The target, a serine recombinase sequence from Rhodococcus: MSAATDRQWAVRDAVLRWLLAKTTEGYRSPILDADAIGAEVGWVASPLTRDEVVDASMFLFKENYVTGVPVMGIGIPRPMLTVAGRRVAKAGKPLRYKVDAHEAKVRRHLGGTAGRDIRDDDGGSEVKERMARPVTRR

The starting binder, a nanobody: QVQLQESGGGLVQPGGSLRLSCAASGFTSGNYADSWVRQAPGEGREWVSSIRGKSGSTYYADSVKGRFTIARDNVKNTLYLLMDSLKSDDTAVYYCARFDFGTSSESWGQGTQVTVSS

Structure prediction before any mutation:
């Protein structure tokens, strides 16, 4: 079963809420940054760490709530909400509630596979960075 | 499984430029993304930039935006990082990595050293 702590669930929820807010502001793939996330969601517990936010981003990616480019040890550096991620974020309920309800339903049926996700991500659009054009030598 | 090999690192003065290359060989599904990641001595890995193989969408860390350009030559199956306005803080071993969305697997190159020193 999930062994995630209350804090881990809170961090997952915070990253998801942050992504919804950024997306609503027009930023579809903001930089995953623990300090920025903590400040923007009004995090009041012990400060978010990089590792906690990295782990939360990977959880959201595996659950198909977030897409992007996974990088081992870094998570999803520029995460973007999937359709499913936007839907659950807009619902405003703790992610733990959805997982718990699903697992209870599966237990009643005995032996169903629980928690599997289906990747149907189409590779999302991103604001094309206008990095330095090929600057000729001076 | 894909194999990745970086090249193009070296010693350069602040304000200088370098182009890193990452040659890919072997099999990858048609749905992948490539990344540059760097690691300075005694520090953790720092993501630099990514590009989606299909769409060509690019992503940059704030620390390199405006100075670095990621690009891909699909004919040569080669990833590039064009680095301009180099600073001492850019000194690191630079790795390329490929994430294959079809297999959910990740491959890494061996790294190339970039040293920016006055």
């Amino acid at each position: 079963m999930s062994a995630a702590t209350d804090r881990q669930w809170a961090v997952r929820d915070a990253v998801l809420r942050w992504l919804l807010a950024k997306t609503t502001e027009g930023y579809r793939s903001p930089i995953l940054d623990a300090d920025a996330i903590g400040a923007e969601v009004g995090w009041v517990a012990s400060p978010l760490t990089r590792d906690e936010v990295v782990d939360a981003s990977m959880f959201l990616f595996k659950e198909n709530y977030v897409t992007g480019v996974p990088v081992m040890g870094i998570g999803i550096p520029r995460p973007m909400l999937t359709v499913a991620g936007r839907r659950v974020a807009k619902a405003g309920k703790p992610l733990r509630y959805k997982v718990d309800a699903h697992e209870a339903k599966v237990r009643r049926h005995l032996g169903g596979t629980a928690g599997r996700d289906i990747r149907d991500d189409d590779g999302g659009s991103e604001v094309k960075e206008r990095m330095a054009r090929p600057v000729t030598r001076r | 499984q894909v194999q990745l090999q970086e090249s193009g690192g070296g010693l350069v003065q602040p304000g200088g430029s370098l182009r890193l290359s990452c040659a890919a060989s072997g099999f990858t599904s048609g749905n992948y993304a490539d990344s540059w990641v760097r690691q300075a001595p005694g520090e953790g890995r720092e993501w630099v930039s990514s590009i989606r193989g299909k769409s060509g969408s690019t992503y940059y860390a704030d620390s390199v935006k405006g100075r670095f350009t990621i690009a891909r030559d699909n004919v040569k199956n080669t990833l590039y990082l064009l680095m301009d306005s180099l600073k001492s803080d850019d000194t690191a071993v630079y790795y390329c990595a490929r994430f294959d969305f079809g297999t959910s697997s990740e491959s890494w190159g061996q790294g190339t050293q970039v040293t920016v020193s006055s």

The site is mostly loop, centred on the target's stretch from Gly68 to Met80, with target Phe61 contributed by a helix. The binder's CDR3 lies against target Phe61, Pro70, Val71 and Met72, while CDR1 and CDR2 meet target Val69. Its framework covers target Ile74 and Pro77 and holds target Arg78 through a salt bridge from Asp62 and a hydrogen bond from the backbone of Tyr60.

Numbering runs sequentially along each chain and follows no antibody scheme. Residues belong to the binder unless marked as the target's. Every structure and binding effect described here is computed, not measured.

Q: Trial 1 edits Arg52 in CDR2, which only grazes target Thr67, Gly68 and Val69, and Phe99 in CDR3, which rests on target Phe61 and Pro70. Is the Arg52Asn+Phe99Tyr variant predicted to bind worse than the starting design?

A: No, better, and it becomes the incumbent, the best design so far and the base for further edits. The pose shifts, Asn52 has no lasting contact with the target, and Tyr99 keeps both partners of the old ring. Shedding a long, little-used charged side chain may help, as may the added hydroxyl, but neither edit can be credited alone.

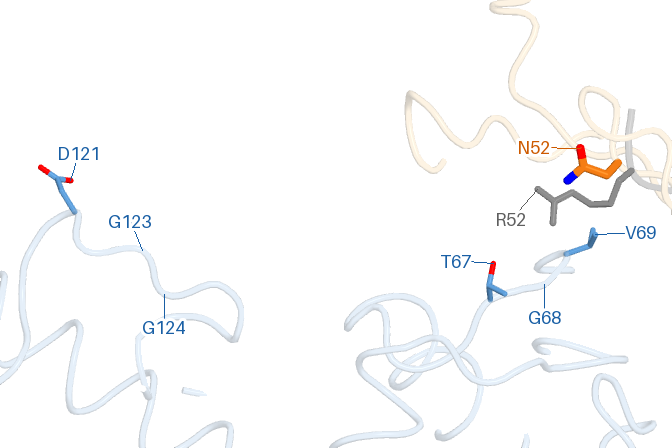
Arg52Asn with target residues including Thr67, Gly68 and Val69, showing the old side chain in gray, the new one in orange and the target's residues in blue. In every panel, a dashed line is a polar contact in that particular model; the discussion ignores those that don't recur across predictions.

Q: In trial 2, the edit falls on Phe101 in CDR3, another ring lying against target Phe61 and Pro70. Is Phe101Tyr expected to make this binder stickier to the target?

A: Yes, stickier in the prediction, and Tyr101 joins the incumbent. It retains both contacts and adds a hydrogen bond to the backbone of target Gly68. The likely benefit is that the hydroxyl satisfies an exposed polar group of the loop while the ring still covers the nonpolar patch.

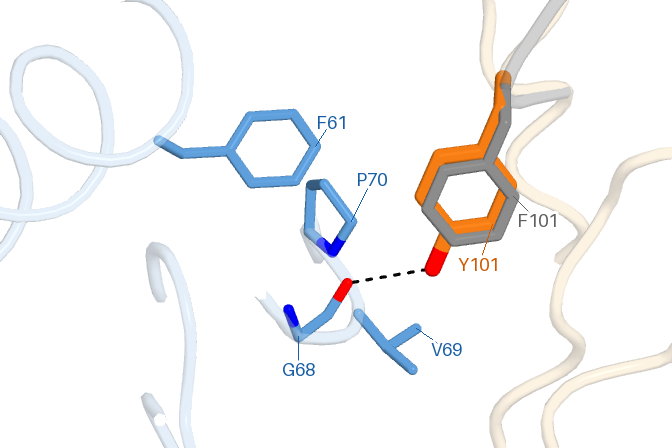
Phe101Tyr with target Phe61, Gly68, Val69 and Pro70.

Q: Trial 3 changes two CDR3 residues. Tyr99 sits on target Phe61 and Pro70, while Glu106 lies along target Val71 and Met72 and hydrogen-bonds to the latter's backbone. What does Tyr99Asn+Glu106Asp do to predicted binding?

A: It impairs it severely, and the incumbent stays. The variant cannot be placed reliably on the target. Asparagine removes a broad ring, and the shorter aspartate may fall short of the target backbone, so either edit or both could be responsible.

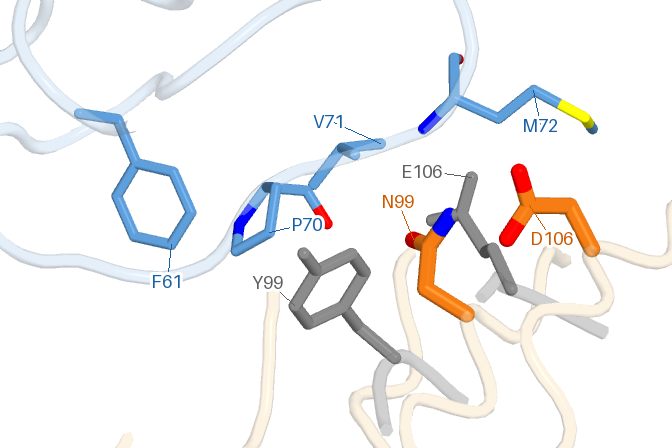
Tyr99Asn+Glu106Asp with target Phe61, Pro70, Val71 and Met72.

Q: Trial 4 moves to CDR2, where Ser50 touches target Val69 and Tyr59 leans on target Val69 and Arg78. Is Ser50Asp+Tyr59Phe better, worse or the same as the incumbent for modelled binding?

A: About the same, so neither edit is kept. In a shifted pose, Asp50 forms a salt bridge with target Arg78, Phe59 retains only its contact with that arginine, and Arg45 reaches target Ile74. Meanwhile Tyr60 and Asp62 lose their bonds to target Arg78, and Tyr101 leaves target Phe61. The gains and losses plausibly cancel.

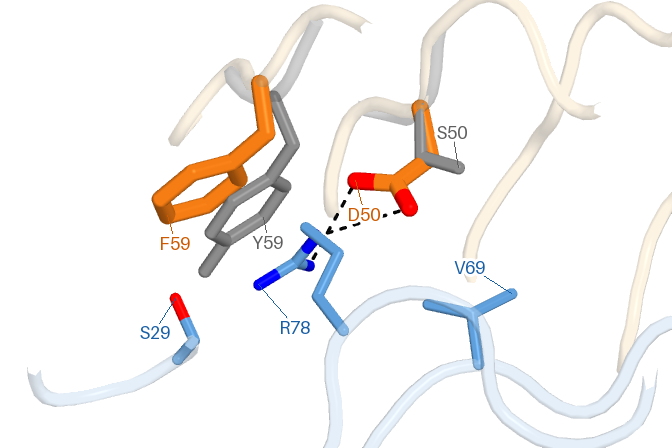
Ser50Asp+Tyr59Phe with target Ser29, Val69 and Arg78, the old binder superimposed on the new pose.

Q: Trial 5 replaces Tyr101, which covers target Phe61 and Pro70 and bonds to the backbone of target Gly68. Does predicted binding get worse or better with Tyr101Arg?

A: Much worse, most likely, and the edit is dropped. No dependable pose emerges. A flexible, charged side chain is probably a poor substitute for a rigid ring on this nonpolar surface.

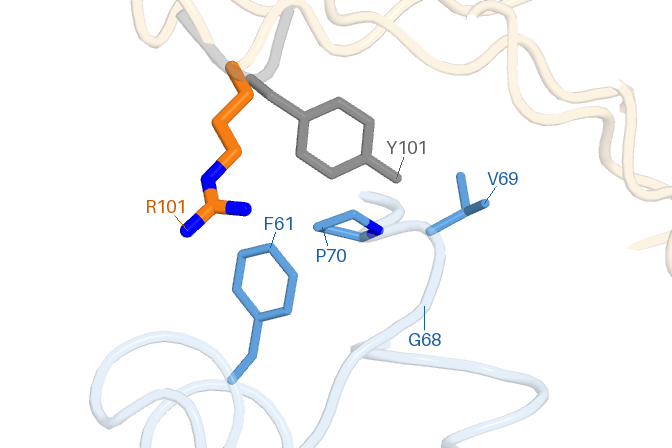
Tyr101Arg superimposed on the incumbent's pose, with target Phe61, Gly68, Val69 and Pro70.

Q: Trial 6 alters both Tyr101, the partner of target Phe61, Gly68 and Pro70, and Glu106, the partner of target Val71 and Met72. Good or bad for computed binding: Tyr101Arg+Glu106Leu?

A: Very bad, and the incumbent stands. The variant has no trustworthy placement. Leucine could suit nonpolar neighbours, though its side chain cannot hydrogen-bond. Since Tyr101Arg alone already does great harm, little can be inferred about position 106.

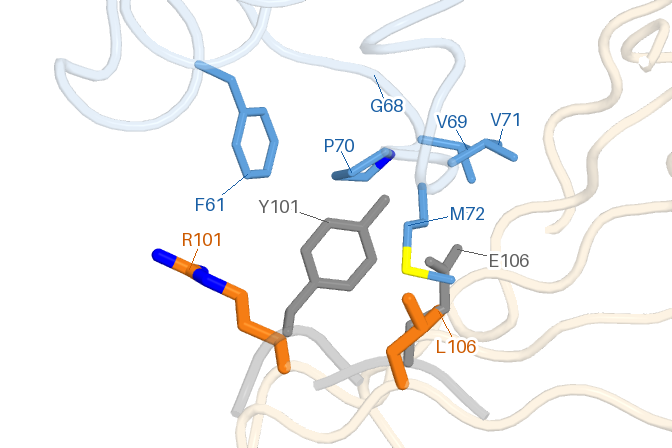
Tyr101Arg+Glu106Leu superimposed on the incumbent's pose, with target Phe61 and Gly68 through Met72.

Q: Trial 7 edits only Ser50, which touches target Val69. Is the Ser50Asp variant expected to bind the target worse?

A: No, about equally, and the incumbent keeps its serine. As in trial 4, Asp50 pairs with target Arg78 and Arg45 gains target Ile74, while Tyr60 and Asp62 give up their bonds to target Arg78 and Tyr101 loses target Phe61. The new salt bridge seems simply to replace an existing one. The similar result also suggests that the hydroxyl of Tyr59 matters little, at least alongside Asp50.

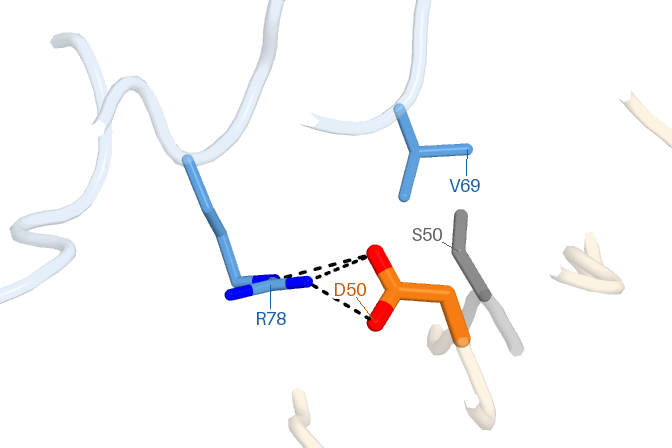
Ser50Asp with target Val69 and Arg78.

Q: Trial 8 returns to Tyr101, with its ring on target Phe61 and Pro70 and its hydrogen bond to target Gly68. Does Tyr101Asn make the modelled binder stickier?

A: No, it is predicted to be far less sticky, and tyrosine stays. The pose shifts and Asn101 holds no consistent contact with the target. Asparagine can form hydrogen bonds, but it is probably too short to reach where the hydroxyl did, and it lacks the ring's surface.

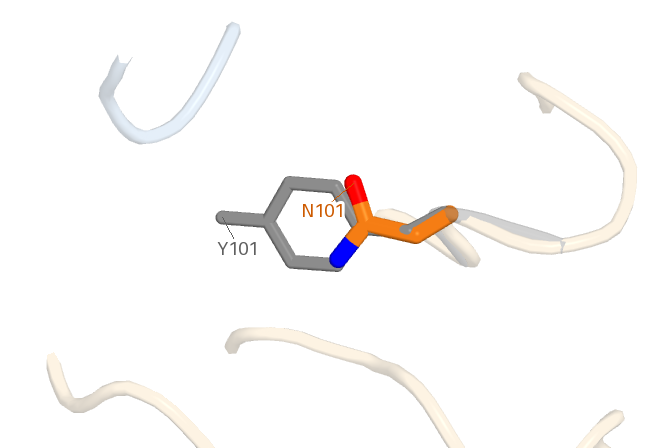
Tyr101Asn, with the old binder superimposed on the new pose and no target residue drawn.

Q: Trial 9 changes only Tyr99, which lies against target Phe61 and Pro70. What does Tyr99Thr do to the binder's predicted binding?

A: It impairs it greatly, and the edit is discarded. No bound arrangement is predicted with confidence. Threonine keeps a hydroxyl but has much less reach and surface, which points to the ring as the useful part of this residue.

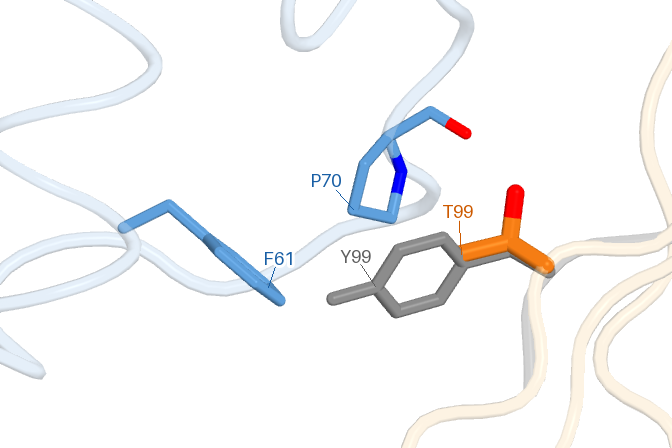
Tyr99Thr superimposed on the incumbent's pose, with target Phe61 and Pro70.

Q: Trial 10 edits Tyr101, which meets target Phe61, Gly68 and Pro70, together with Glu106, which meets target Val71 and Met72. Is Tyr101Arg+Glu106Ala predicted to bind better, worse or the same as the incumbent?

A: Far worse, and neither edit goes forward. Again the pose is too uncertain to give contacts. Arg101, shared with trials 5 and 6, is probably enough to explain the loss, and trimming Glu106 does not rescue it.

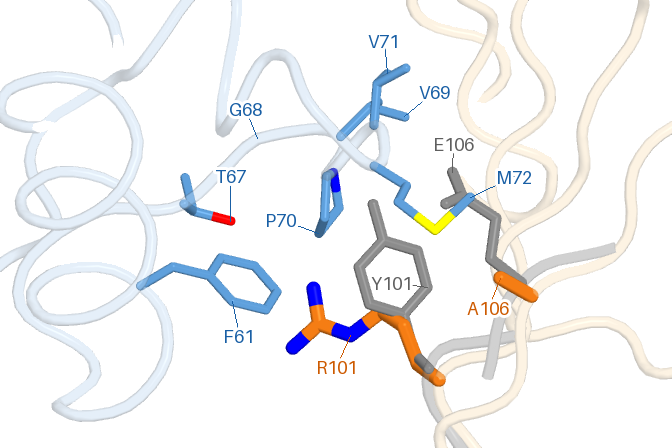
Tyr101Arg+Glu106Ala superimposed on the incumbent's pose, with target Phe61 and Thr67 through Met72.

Q: Trial 11 puts a nonpolar side chain in place of Ser50, next to target Val69. Does computed binding get worse or better with Ser50Val?

A: Much worse, most likely, so serine remains. The variant finds no convincing pose. Pairing two valines looks reasonable, but a side chain that branches right beside the backbone may crowd this spot, or the position may need the polarity that serine and aspartate share.

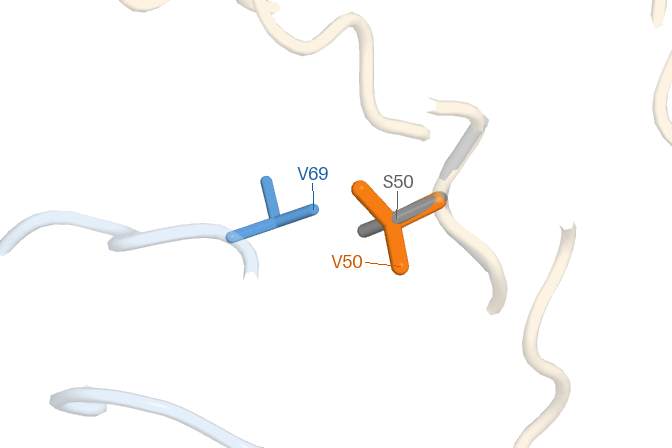
Ser50Val superimposed on the incumbent's pose, with target Val69.

Q: Trial 12 concerns Tyr59, which rests against target Val69 and Arg78. Good or bad for predicted binding: Tyr59Arg?

A: Very bad, and the incumbent is unchanged. The binder adopts a different pose, with Arg59 against target Met72. A positive charge beside target Arg78 would plausibly be repelled in the original arrangement, and the edit also removes the ring that phenylalanine preserves in trial 4.

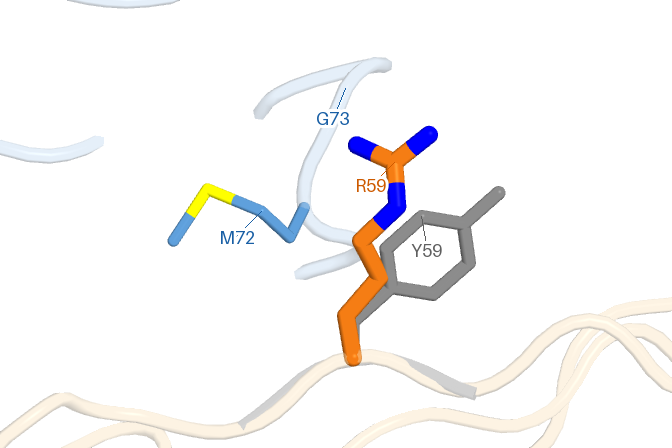
Tyr59Arg with target Met72 and Gly73, the old binder superimposed on the new pose.

Q: Trial 13 edits Ser35 in CDR1, which just brushes target Val69 and Val71, and Tyr101, which engages target Phe61, Gly68 and Pro70. Is the Ser35Thr+Tyr101Leu variant predicted to bind worse?

A: Yes, far worse, and both edits are left behind. In a shifted pose, Thr35 touches target Pro70 and hydrogen-bonds to its backbone, but Leu101 only skims target Ile74. Tyr99 also loses target Phe61, and Trp108 loses target Met72. Removal of the ring at 101 is the likelier cause given the earlier trials, though a share for Thr35 cannot be excluded.

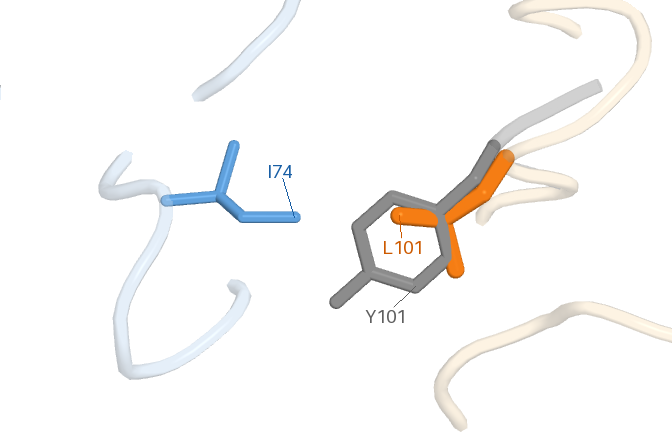
Tyr101Leu with target Ile74, the old binder superimposed on the new pose.

Q: Trial 14 replaces Tyr99, on target Phe61 and Pro70, with a compact nonpolar residue. Is Tyr99Val expected to make the binder stickier?

A: No, much less sticky by prediction, and the edit is not kept. Its position on the target is unresolved. Valine fares as poorly as threonine, suggesting that hydrophobicity cannot make up for the lost reach and flat face of a ring.

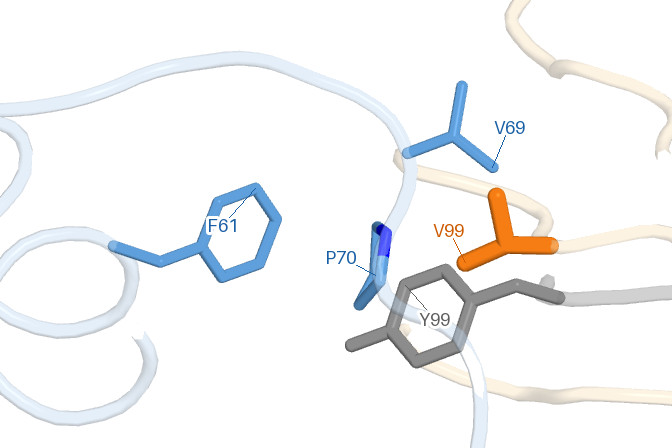
Tyr99Val with target Phe61, Val69 and Pro70.

Q: Trial 15 puts a bulkier residue where Tyr99 meets target Phe61 and Pro70. What does Tyr99Trp do to modelled binding?

A: It enhances it, and Trp99 enters the incumbent. Its partners are still target Phe61 and Pro70, so the contacts alone do not explain the gain. The larger indole ring may cover the same patch more completely.

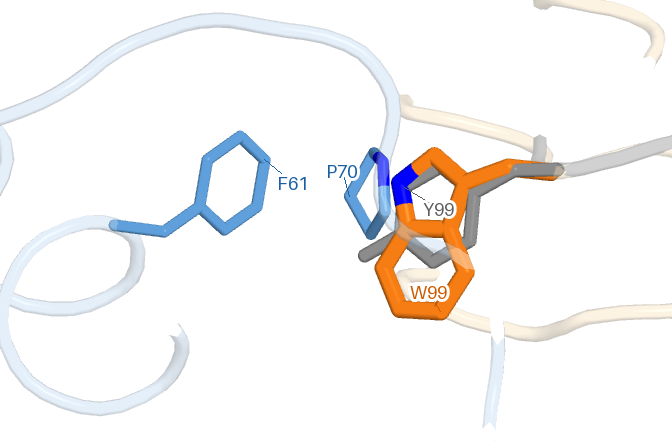
Tyr99Trp with target Phe61 and Pro70.

Q: Trial 16 edits Ser50, still in contact with target Val69. For predicted binding, is Ser50Ile better, worse or the same as the incumbent?

A: Far worse, and serine is retained. No reliable pose is found. Like valine, isoleucine is nonpolar and branches beside the backbone, so crowding or lost polarity is again a plausible cause.

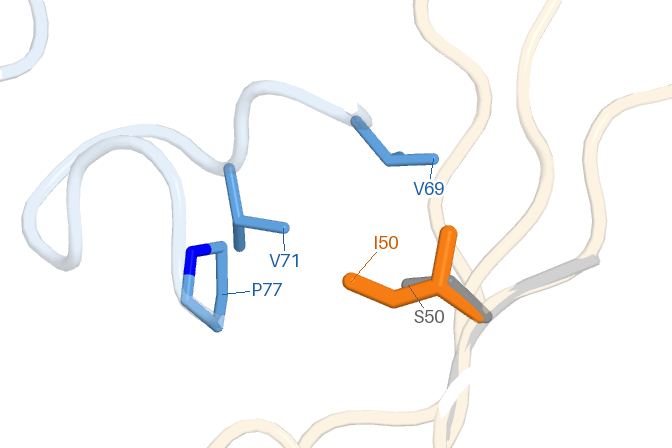
Ser50Ile superimposed on the incumbent's pose, with target Val69, Val71 and Pro77.

The best design overall comes from trial 15 and differs from the start by Arg52Asn+Phe99Trp+Phe101Tyr. It is predicted to bind far better than the starting design, with moderate confidence in the modelled interface.

Its sequence: QVQLQESGGGLVQPGGSLRLSCAASGFTSGNYADSWVRQAPGEGREWVSSINGKSGSTYYADSVKGRFTIARDNVKNTLYLLMDSLKSDDTAVYYCARWDYGTSSESWGQGTQVTVSS

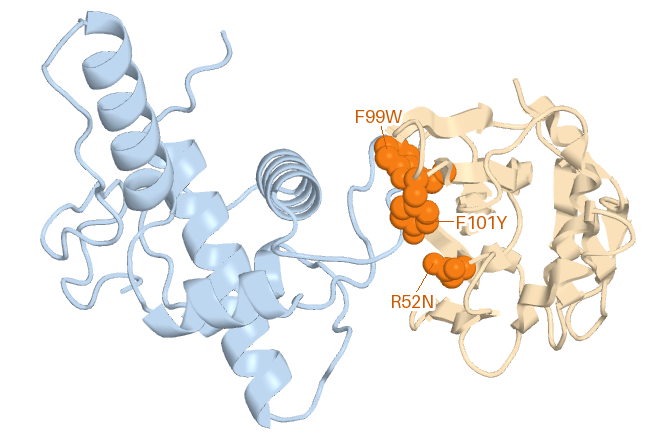
The whole final complex, with the target in pale blue, the binder in pale orange and the side chains that differ from the start as orange spheres.

Against this target, the predictions favor two aromatic CDR3 side chains on target Phe61 and Pro70. Tryptophan is the best of those tried at 99, and tyrosine at 101, where it also hydrogen-bonds to the backbone of target Gly68. In CDR2 they favor a small polar residue at 50, serine or aspartate, and an aromatic ring at 59 against target Arg78. Asn52 is carried along without separate evidence of its value.

The rest of the modelled interface includes Ala33 on target Val69, Val37 and Trp47 on target Ile74, Tyr60 and Asp62 bonded to target Arg78, Trp108 on target Val71, and Arg45 and Glu106 bonded to the backbone of target Met72. None of these is edited alone, so keeping them is a cautious default.

The predictions argue against small side chains at 99, non-aromatic ones at 101, branched nonpolar ones at 50 and arginine at 59. They also show no gain from a new salt bridge to target Arg78 that comes at the cost of the existing one.